# Reading an antibody interface on phytochrome C

A glutamate on a helix of the target sits at the centre of this site, ringed by hydrogen bonds from all three heavy-chain binding loops of an antibody Fv. The target is a segment of Arabidopsis phytochrome C (UniProt P14714). All structures and outcomes here are computed, not measured.

Target sequence: YLRHEVKDPEKAISFLQDLLHSSGLSEDQKRLLRTSVLCREQLAKVISDSDIEGIEEGYVELDCSEFGLQESLEAVVKQVMELSIERKVQISCDYPQEVSSMRLYGDNLRLQQILSETLLSSIRFTPALRGLCVSFKVIARIEAIGKRMKRVELEFRIIHPAPGLPEDLVREMFQPLRKGTSREGLGLHITQKLVKLMERGTLRYLRESEMSAFVILTEFPLI

Starting design: VH: QVQLVQSGAEVKKPGASVKVSCKASGYRFTSYGIHWVRQAPGQGLEWMGWISPYSGGTNYAQKVQGRVTMTADTSTSTAYMDLRSLRSDDTAVYYCARSNYYRGMDVWGQGTTVTVSS VL: DIVMTQTPLSLSVTPGQPASISCKSSQSLLNTEGNTYLYWYLQKPGQPPQLLIYEVSNRFSGVPDRFSGSGSGTDFTLKISRVEAEDVGIYYCMQGTHWPYTFGQGTKVEIK

Backbone model:
């Protein structure tokens, strides 16, 4: 069960902690469990710092495989759903019909990481007001390279109500890391770097009078 | 409806301090930075510094480094610029302006005249 | 600090005629992300400055299409295709690519 469901030791530990939490523990056992959760969180932070250095220096290699785009987008939405419910911010998805049949060659996990972080940030900074939502839009442009090879340019738009992110988070996303970078800014900076590792990858944050948006461009071989 | 309203004119003697206020309305105060820009009589614009109301982070022009403190009070949506050890060449109109990372300073206050004379 | 140099410092223009203002920076305004934060502001007599152009060439909301910006690297230009009476004032370029932000000296535009 655990070997089948979990690939990351951190995720395995989190899963076991959730099981223990639901098992009717004594007060001493609950105290030990809370301590274990804190240790796991500290370990995750240490691992993230190591990933940051590799990502910042450009030493991270993409782990490419075949994946279904529809399934990846659905996984992204599921990953952010808890915050969406907590903040009472709806997510509106708009995918072209071609997405349901697209199989791509690329780093699925890093793509999901990029999209999840930008969605989470958009939800976090959307006011909980009537009728407000985050729009997750995909635009696909298929390019033929000769008669045998096809590539798809994907444009992801994650649109949320104005004003969007605080200005200094936008600065932290695009500028070199320095002491005092916020946790939110660090996550966005890593995301920007990961997008640059992707083929033809670009990330912009647009701020308009009515709305703000992350705009992410990348390209994949179409299988 | 986005508006920045600054405090009134000030007359000061050399060596004194001045604190100019900039009250924001019509937008989410913590989402935009605040710049301070001054203009001496008959002269051009001079950037003094910037503050993030979200984080409290600041960046100051070298000419005023050590003499200026910029703060923001999120409970009143008001930014402040405190300039100390005033000199006659600090006589200027002081503007606050909100900023967007891409669009720069899109809304400006009406300006506050500070006169430093002996 | 990056020095921003405007030329000319003064223009006297017949209504309906074009005007062009040059802005040169002491170093490149292209950042490591491929963005150039060069702005143009207009200060009309007795008023605070107002934003005209951001990121070299984008008109701010409500700015007439007779205003256009261009340039790259260290050399930038603001053009007014047909100067009108309401365009009178002092035009400033500003860079926001590098701390500290710096303004040009200003270009006064007058109507003959």
């Amino acid at each position: 069960y655990l070997r089948h469901e979990v690939k990351d030791p951190e995720k395995a530990i989190s899963f076991l902690q959730d099981l223990l939490h639901s098992s009717g523990l004594s007060e001493d056992q609950k105290r030990l469990l809370r301590t274990s959760v804190l240790c796991r969180e500290q370990l995750a932070k240490v691992i993230s710092d190591s990933d940051i250095e590799g990502i910042e220096e450009g030493y991270v290699e993409l782990d490419c495989s075949e994946f279904g785009l529809q399934e990846s987008l659905e996984a992204v939405v599921k990953q952010v759903m808890e915050l969406s419910i907590e903040r009472k911010v709806q997510i509106s998805c708009d995918y072209p019909q071609e997405v349901s049949s697209m199989r791509l060659y690329g780093d699925n996990l890093r793509l999901q990481q990029i999209l999840s972080e930008t969605l989470l940030s958009s939800i976090r900074f959307t006011p909980a007001l009537r009728g407000l939502c985050v729009s997750f839009k995909v635009i696909a442009r298929i390019e033929a390279i000769g008669k045998r090879m096809k590539r798809v340019e994907l444009e992801f738009r994650i649109i949320h109500p104005a004003p969007g992110l605080p200005e200094d988070l936008v600065r932290e996303m695009f500028q070199p890391l320095r002491k005092g970078t916020s946790r939110e800014g660090l996550g966005l900076h890593i995301t920007q770097k990961l997008v640059k590792l992707m083929e033809r990858g670009t990330l912009r944050y647009l701020r308009e009078s009515e709305m703000s948006a992350f705009v992410i461009l990348t390209e994949f071989p179409l299988i | 409806q986005v508006q920045l309203v600054q405090s009134g004119a000030e007359v000061k003697k050399p060596g004194a301090s001045v604190k100019v206020s900039c009250k924001a309305s019509g937008y989410r105060f913590t989402s935009y930075g605040i710049h301070w820009v001054r203009q001496a009589p008959g002269q051009g614009l001079e950037w003094m510094g910037w503050i993030s109301p979200y984080s409290g982070g600041t960046n100051y022009a070298q000419k005023v480094q050590g003499r200026v403190t910029m703060t923001a009070d999120t409970s009143t949506s008001t930014a402040y610029m405190d300039l100390r050890s005033l000199r006659s060449d600090d006589t200027a109109v002081y503007y606050c302006a909100r900023s967007n990372y891409y669009r720069g300073m899109d809304v400006w206050g009406q300006g506050t005249t500070v006169t430093v004379s002996s | 600090d990056i020095v921003m140099t405007q030329t000319p410092l003064s223009l006297s223009v017949t209504p309906g005629q074009p005007a062009s203002i040059s802005c040169k920076s002491s170093q490149s305004l292209l950042n490591t992300e491929g963005n150039t934060y060069l702005y143009w502001y207009l200060q009309k007599p007795g008023q605070p400055p107002q934003l005209l152009i951001y990121e070299v060439s984008n008109r701010f909301s409500g700015v007439p299409d007779r205003f256009s910006g261009s340039g790259s690297g260290t050399d930038f230009t603001l053009k007014i295709s047909r100067v009108e009476a309401e365009d009178v004032g002092i035009y400033y370029c500003m860079q926001g690519t590098h701390w500290p932000y710096t303004f040009g000296q200003g270009t006064k535009v007058e109507i003959k």

Numbering runs sequentially along each chain. Binder residues carry the prefix VH or VL, and unprefixed residues, such as that glutamate, Glu167, belong to the target. Each variant is built on and compared with the reference, the best design up to that point.

## 1. VL Asn31Trp

VL Asn31, in CDR-L1, has no steady contact with the target. How does predicted affinity respond to tryptophan here?

Result: It falls sharply. The antibody can no longer be placed on the target with confidence. The large indole may not fit at this point in the loop.

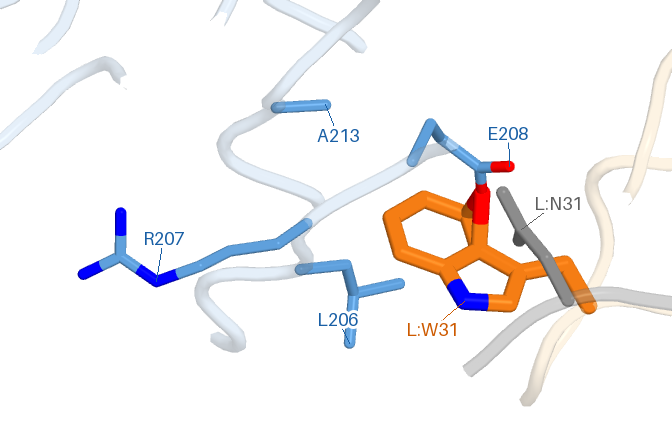
VL Asn31Trp, with the old binder laid onto the new pose, shows the old side chain in gray, the new one in orange, and target Leu206, Arg207 and Glu208 in blue. These views use one predicted model apiece and draw its polar contacts as dashes; the text follows the consensus of the predictions, so the two can differ.

## 2. VL Glu33Tyr

VL Glu33, also in CDR-L1, rests against Phe174. Is the effect of tyrosine on predicted affinity positive, negative or null?

Result: Strongly negative. No reliable binding arrangement emerges. Pairing two aromatic rings might seem attractive, but the added bulk or the lost charge may unsettle the loop's fit.

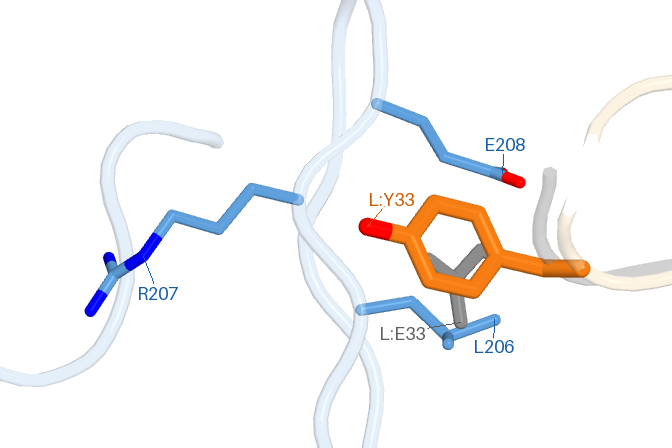
VL Glu33Tyr is shown near target Leu206, Arg207 and Glu208, with the old binder laid onto the new pose.

## 3. VL Asn31His

Histidine replaces VL Asn31, which lacks a steady partner. Which better describes the prediction: a stronger binder than the reference, or a weaker one?

Result: A stronger binder, and it becomes the reference. VL His31 lies against Gln175. Its compact polar ring probably bridges a gap that asparagine leaves open, without demanding the room that tryptophan does.

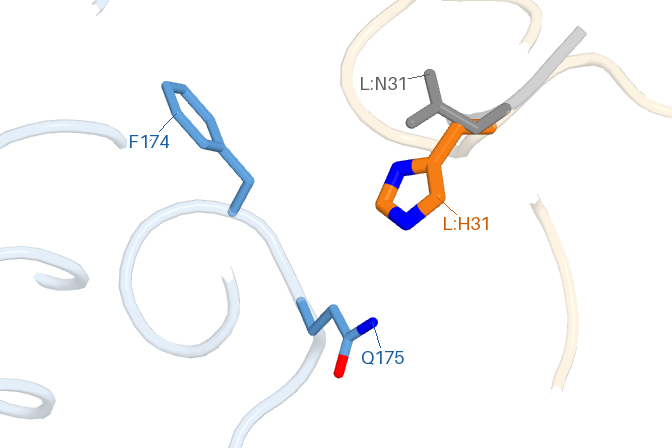
VL Asn31His appears beside target Phe174 and Gln175.

## 4. VH Arg28Ala/Tyr102Trp

VH Arg28, in CDR-H1, leans on Pro163. VH Tyr102, in CDR-H3, packs against Tyr205 and hydrogen-bonds to its backbone. Is the double variant predicted to bind more strongly or more weakly than the reference?

Result: More weakly, so neither change is kept. VH Ala28 only grazes Pro163. VH Trp102 contacts Val170, Phe174 and Tyr205 but lacks the backbone bond. The light chain gains some packing, while VH Trp50 loses its bond to Glu167. Lost hydrogen bonds or poorer cover of the proline could be responsible; the pair does not separate them.

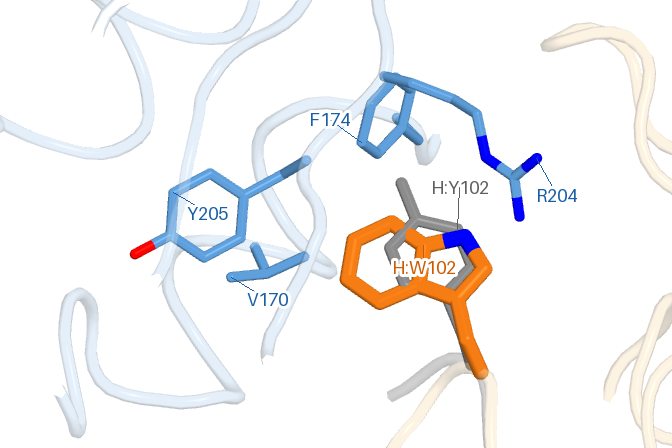
VH Tyr102Trp is drawn with target Val170, Phe174, Arg204 and Tyr205.

## 5. VH Gly57His/Ser99Arg

VH Gly57, in CDR-H2, makes no lasting contact, while VH Ser99, in CDR-H3, hydrogen-bonds to Glu167. If both changes are introduced, does predicted binding go down?

Result: Yes, it drops steeply, and the modelled complex becomes uncertain. Arginine complements glutamate in charge, but it may be far too long for the space serine occupies. The histidine could also contribute.

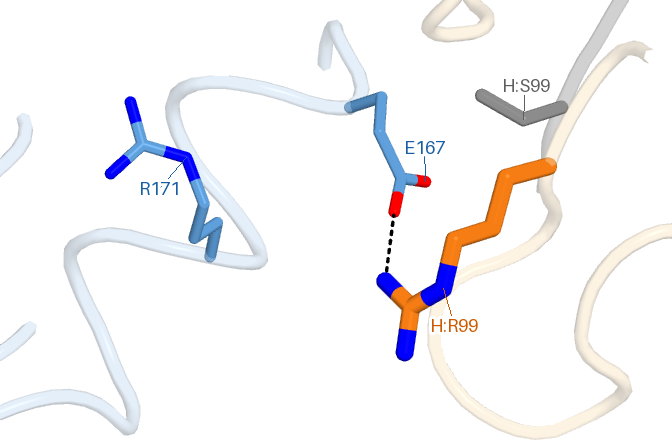
VH Ser99Arg is shown with target Glu167 and Arg171.

## 6. VH Trp50Tyr/Gly57Glu

In CDR-H2, VH Trp50 hydrogen-bonds to Glu167 and covers Asp168 and Arg171, whereas VH Gly57 has no regular partner. What happens to predicted affinity with tyrosine and glutamate in their places?

Result: It falls, and the reference stays. VH Tyr50 still bonds to Glu167 but gives up the packing on Asp168 and Arg171. VH Glu57 forms a salt bridge with Arg178, yet also approaches the like-charged Glu172. Elsewhere, the heavy chain gains contacts and VL Thr32 loses a backbone hydrogen bond to Lys196. The smaller ring, the repulsion or both may outweigh the gains.

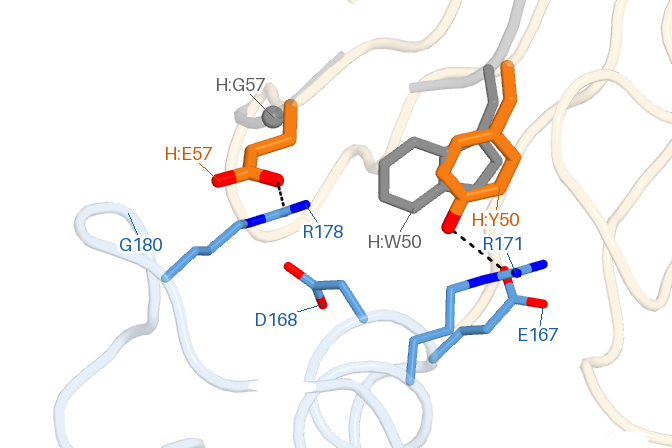
VH Trp50Tyr/Gly57Glu appears with target Glu167, Asp168, Arg171 and Arg178.

## 7. VH Arg28Thr/Gly57Asn

Threonine replaces VH Arg28, which packs against Pro163, and asparagine replaces the unengaged VH Gly57. Is the effect on computed affinity positive, negative or null?

Result: Positive, and both changes enter the reference. VH Thr28 keeps the proline contact, and VH Asn57 hydrogen-bonds to Asp168. The bonds from VH Ser52 to Asp168 and from VL Thr32 to Lys196 disappear. A neutral amide plausibly suits this acidic patch, although neither change can be credited alone.

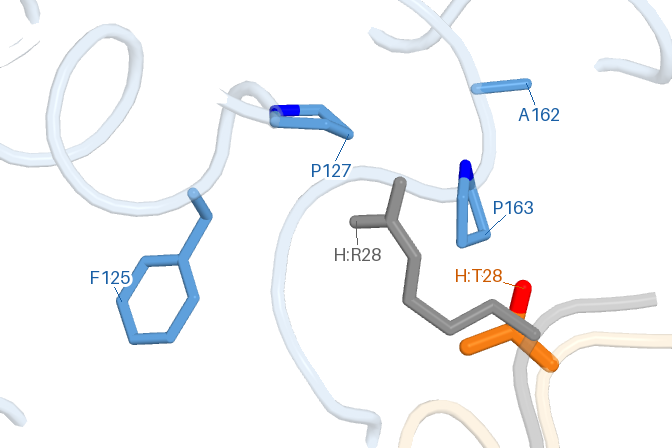
VH Arg28Thr is drawn near target Phe125, Pro127, Ala162 and Pro163.

## 8. VH Asn100Lys

VH Asn100, in CDR-H3, only brushes Glu167. Is the lysine variant better described as a stronger or a weaker predicted binder than the reference?

Result: A much weaker one, with no dependable placement on the target. Arg207 lies near this position, so a long, positive side chain probably meets repulsion or crowding.

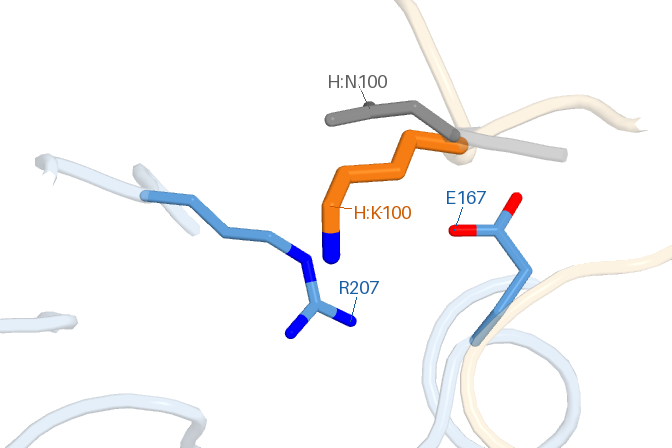
VH Asn100Lys is shown with target Glu167 and Arg207.

## 9. VH Ser99Asn

VH Ser99 hydrogen-bonds to Glu167. With asparagine there, is the expected binding stronger or weaker than that of the reference?

Result: Far weaker. VH Asn99 retains the bond and packs against Glu167, and some contacts form elsewhere. However, VH Tyr101 loses its packing on Arg171, VH Tyr102 its bond to the Tyr205 backbone, and VH Asn57 its bond to Asp168. Even modest extra bulk seems to displace CDR-H3, which would also fit the arginine-containing variant.

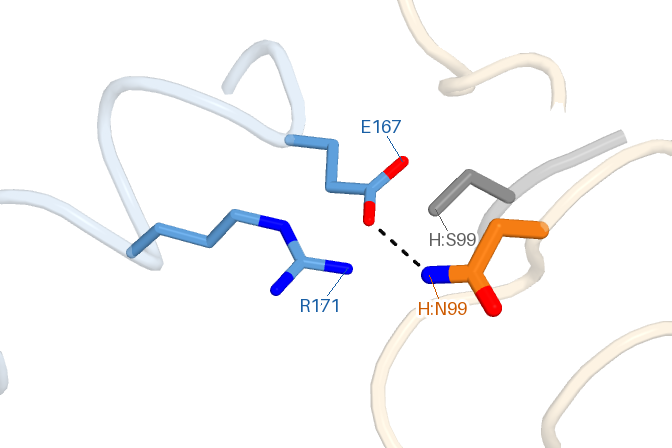
VH Ser99Asn appears beside target Glu167 and Arg171.

## 10. VH Asn100Thr

VH Asn100 makes only glancing contact with Glu167. If threonine takes its place, does predicted binding go down?

Result: No, it holds about steady, and the reference is unchanged. VH Thr100 rests against Arg207. Nearby, VH Ser52 takes over from VH Asn57 in bonding to Asp168, some packing is gained, and VH Gly33 loses its backbone bond to Glu167. These exchanges appear to cancel.

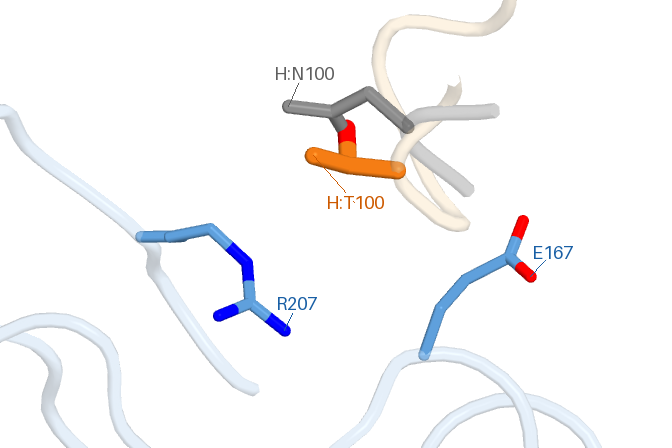
VH Asn100Thr is drawn with target Glu167 and Arg207.

## 11. VH Asn100Asp

Aspartate has nearly the shape of VH Asn100, which scarcely reaches Glu167, but carries a negative charge. How does predicted affinity respond?

Result: It rises, and this variant becomes the reference. VH Asp100 forms a salt bridge with Arg207. VH Tyr102 gains packing on Arg204 and VL His31 a hydrogen bond to Gln175, while VH Ser31 leaves Pro163 and VH Gly33 loses its bond to Glu167. Charge offers a consistent reading of this position: beside Arg207, positive lysine is disfavored, neutral threonine tolerated and negative aspartate preferred.

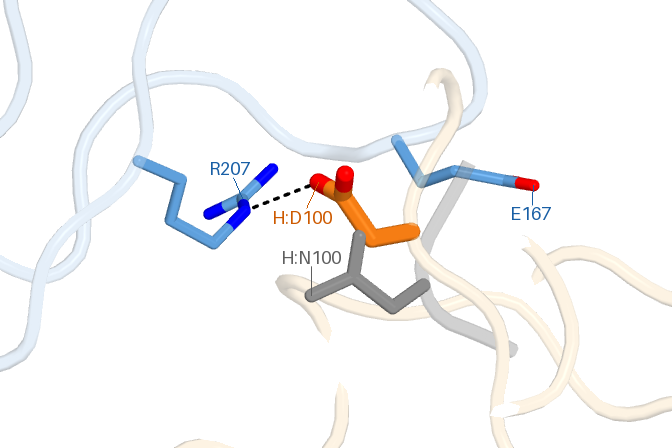
VH Asn100Asp is shown alongside target Glu167 and Arg207.

## 12. VH Ser52Lys/Tyr54Leu

In CDR-H2, VH Ser52 sits against Asp168, and VH Tyr54 lies across Phe125, Pro166 and Leu169. Is the effect of the two changes on modelled affinity positive, negative or null?

Result: Negative, by a wide margin. The prediction yields no trustworthy complex. Lysine may be too large despite its attraction to aspartate, and leucine may cover the hydrophobic patch less well than a flat ring. Either could account for the loss.

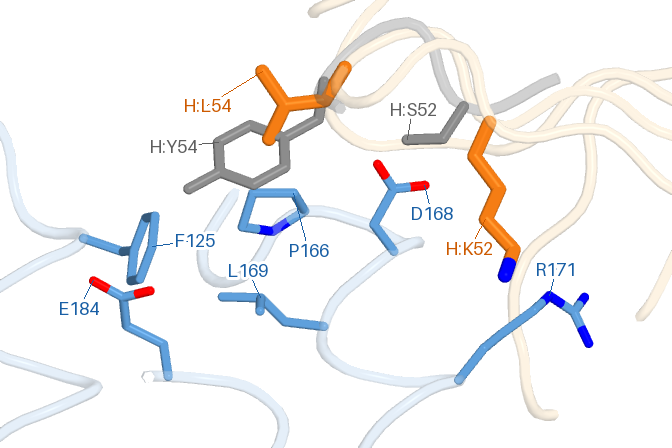
VH Ser52Lys/Tyr54Leu appears with target residues including Phe125, Pro166, Asp168 and Leu169.

## 13. VL His31Leu

VL His31 both packs against Gln175 and hydrogen-bonds to it. Is the leucine variant a stronger or weaker predicted binder than the reference?

Result: Weaker, so histidine stays. VL Leu31 hardly meets Gln175, and its side chain cannot form a hydrogen bond. VH Ser31 and VH Ser52 recover contacts, apparently too little to compensate. A polar partner seems to suit the glutamine better than a hydrocarbon of similar size.

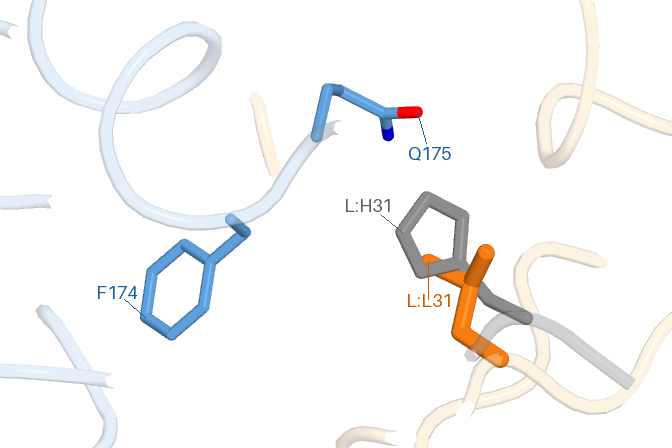
VL His31Leu is drawn beside target Phe174 and Gln175.

## 14. VH Thr28Ile

VH Thr28 rests on Pro163. Which better describes the isoleucine variant: a stronger predicted binder than the reference, or a weaker one?

Result: Neither; it is predicted to bind about equally well, and threonine is retained. VH Ile28 also packs against Pro163, suggesting that the hydroxyl is dispensable. VH Ser31 and VH Gly33 regain contacts, while VL Trp99 replaces VL His31 as the partner of Gln175.

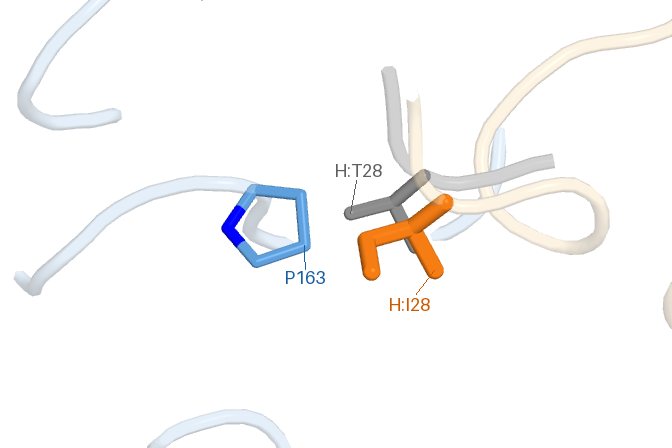
VH Thr28Ile is shown next to target Pro163.

## What this target wants from a binder

The best design overall is variant 11, which carries VH Arg28Thr/Gly57Asn/Asn100Asp and VL Asn31His. Its interface is modelled with confidence, and it is predicted to bind far better than the starting design.

Final design: VH: QVQLVQSGAEVKKPGASVKVSCKASGYTFTSYGIHWVRQAPGQGLEWMGWISPYSGNTNYAQKVQGRVTMTADTSTSTAYMDLRSLRSDDTAVYYCARSDYYRGMDVWGQGTTVTVSS VL: DIVMTQTPLSLSVTPGQPASISCKSSQSLLHTEGNTYLYWYLQKPGQPPQLLIYEVSNRFSGVPDRFSGSGSGTDFTLKISRVEAEDVGIYYCMQGTHWPYTFGQGTKVEIK

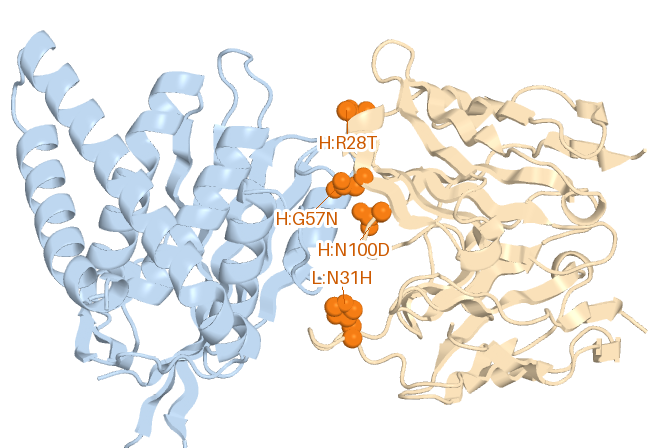
The whole final complex shows the target in pale blue and the binder in pale orange, with side chains that differ from the start as orange spheres.

At the centre, the predictions favor neutral hydrogen-bond donors around Glu167 and Asp168. VH Trp50 and a small VH Ser99 serve the glutamate, and VH Ser55 and VH Asn57 serve the aspartate. Beside them, complementary charges are favored: VH Asp100 pairs with Arg207, and the unvaried VH Arg103 and VL Glu55 pair with Glu208 and Arg204, respectively.

Aromatic rings supply much of the modelled packing, with VH Tyr54 over Phe125, Pro166 and Leu169, and VH Tyr101 and VH Tyr102 around Val170, Phe174 and Tyr205. At the edges, the predictions favor a compact polar ring, VL His31, beside Gln175, and accept either VH Thr28 or VH Ile28 against Pro163.

They argue against enlarging VH Ser99, putting a positive charge at VH 100, or placing bulky aromatics at VL 31 and VL 33. Replacing VH Trp50, VH Ser52, VH Tyr54 or VH Tyr102 also looks risky, though that evidence comes only from paired changes.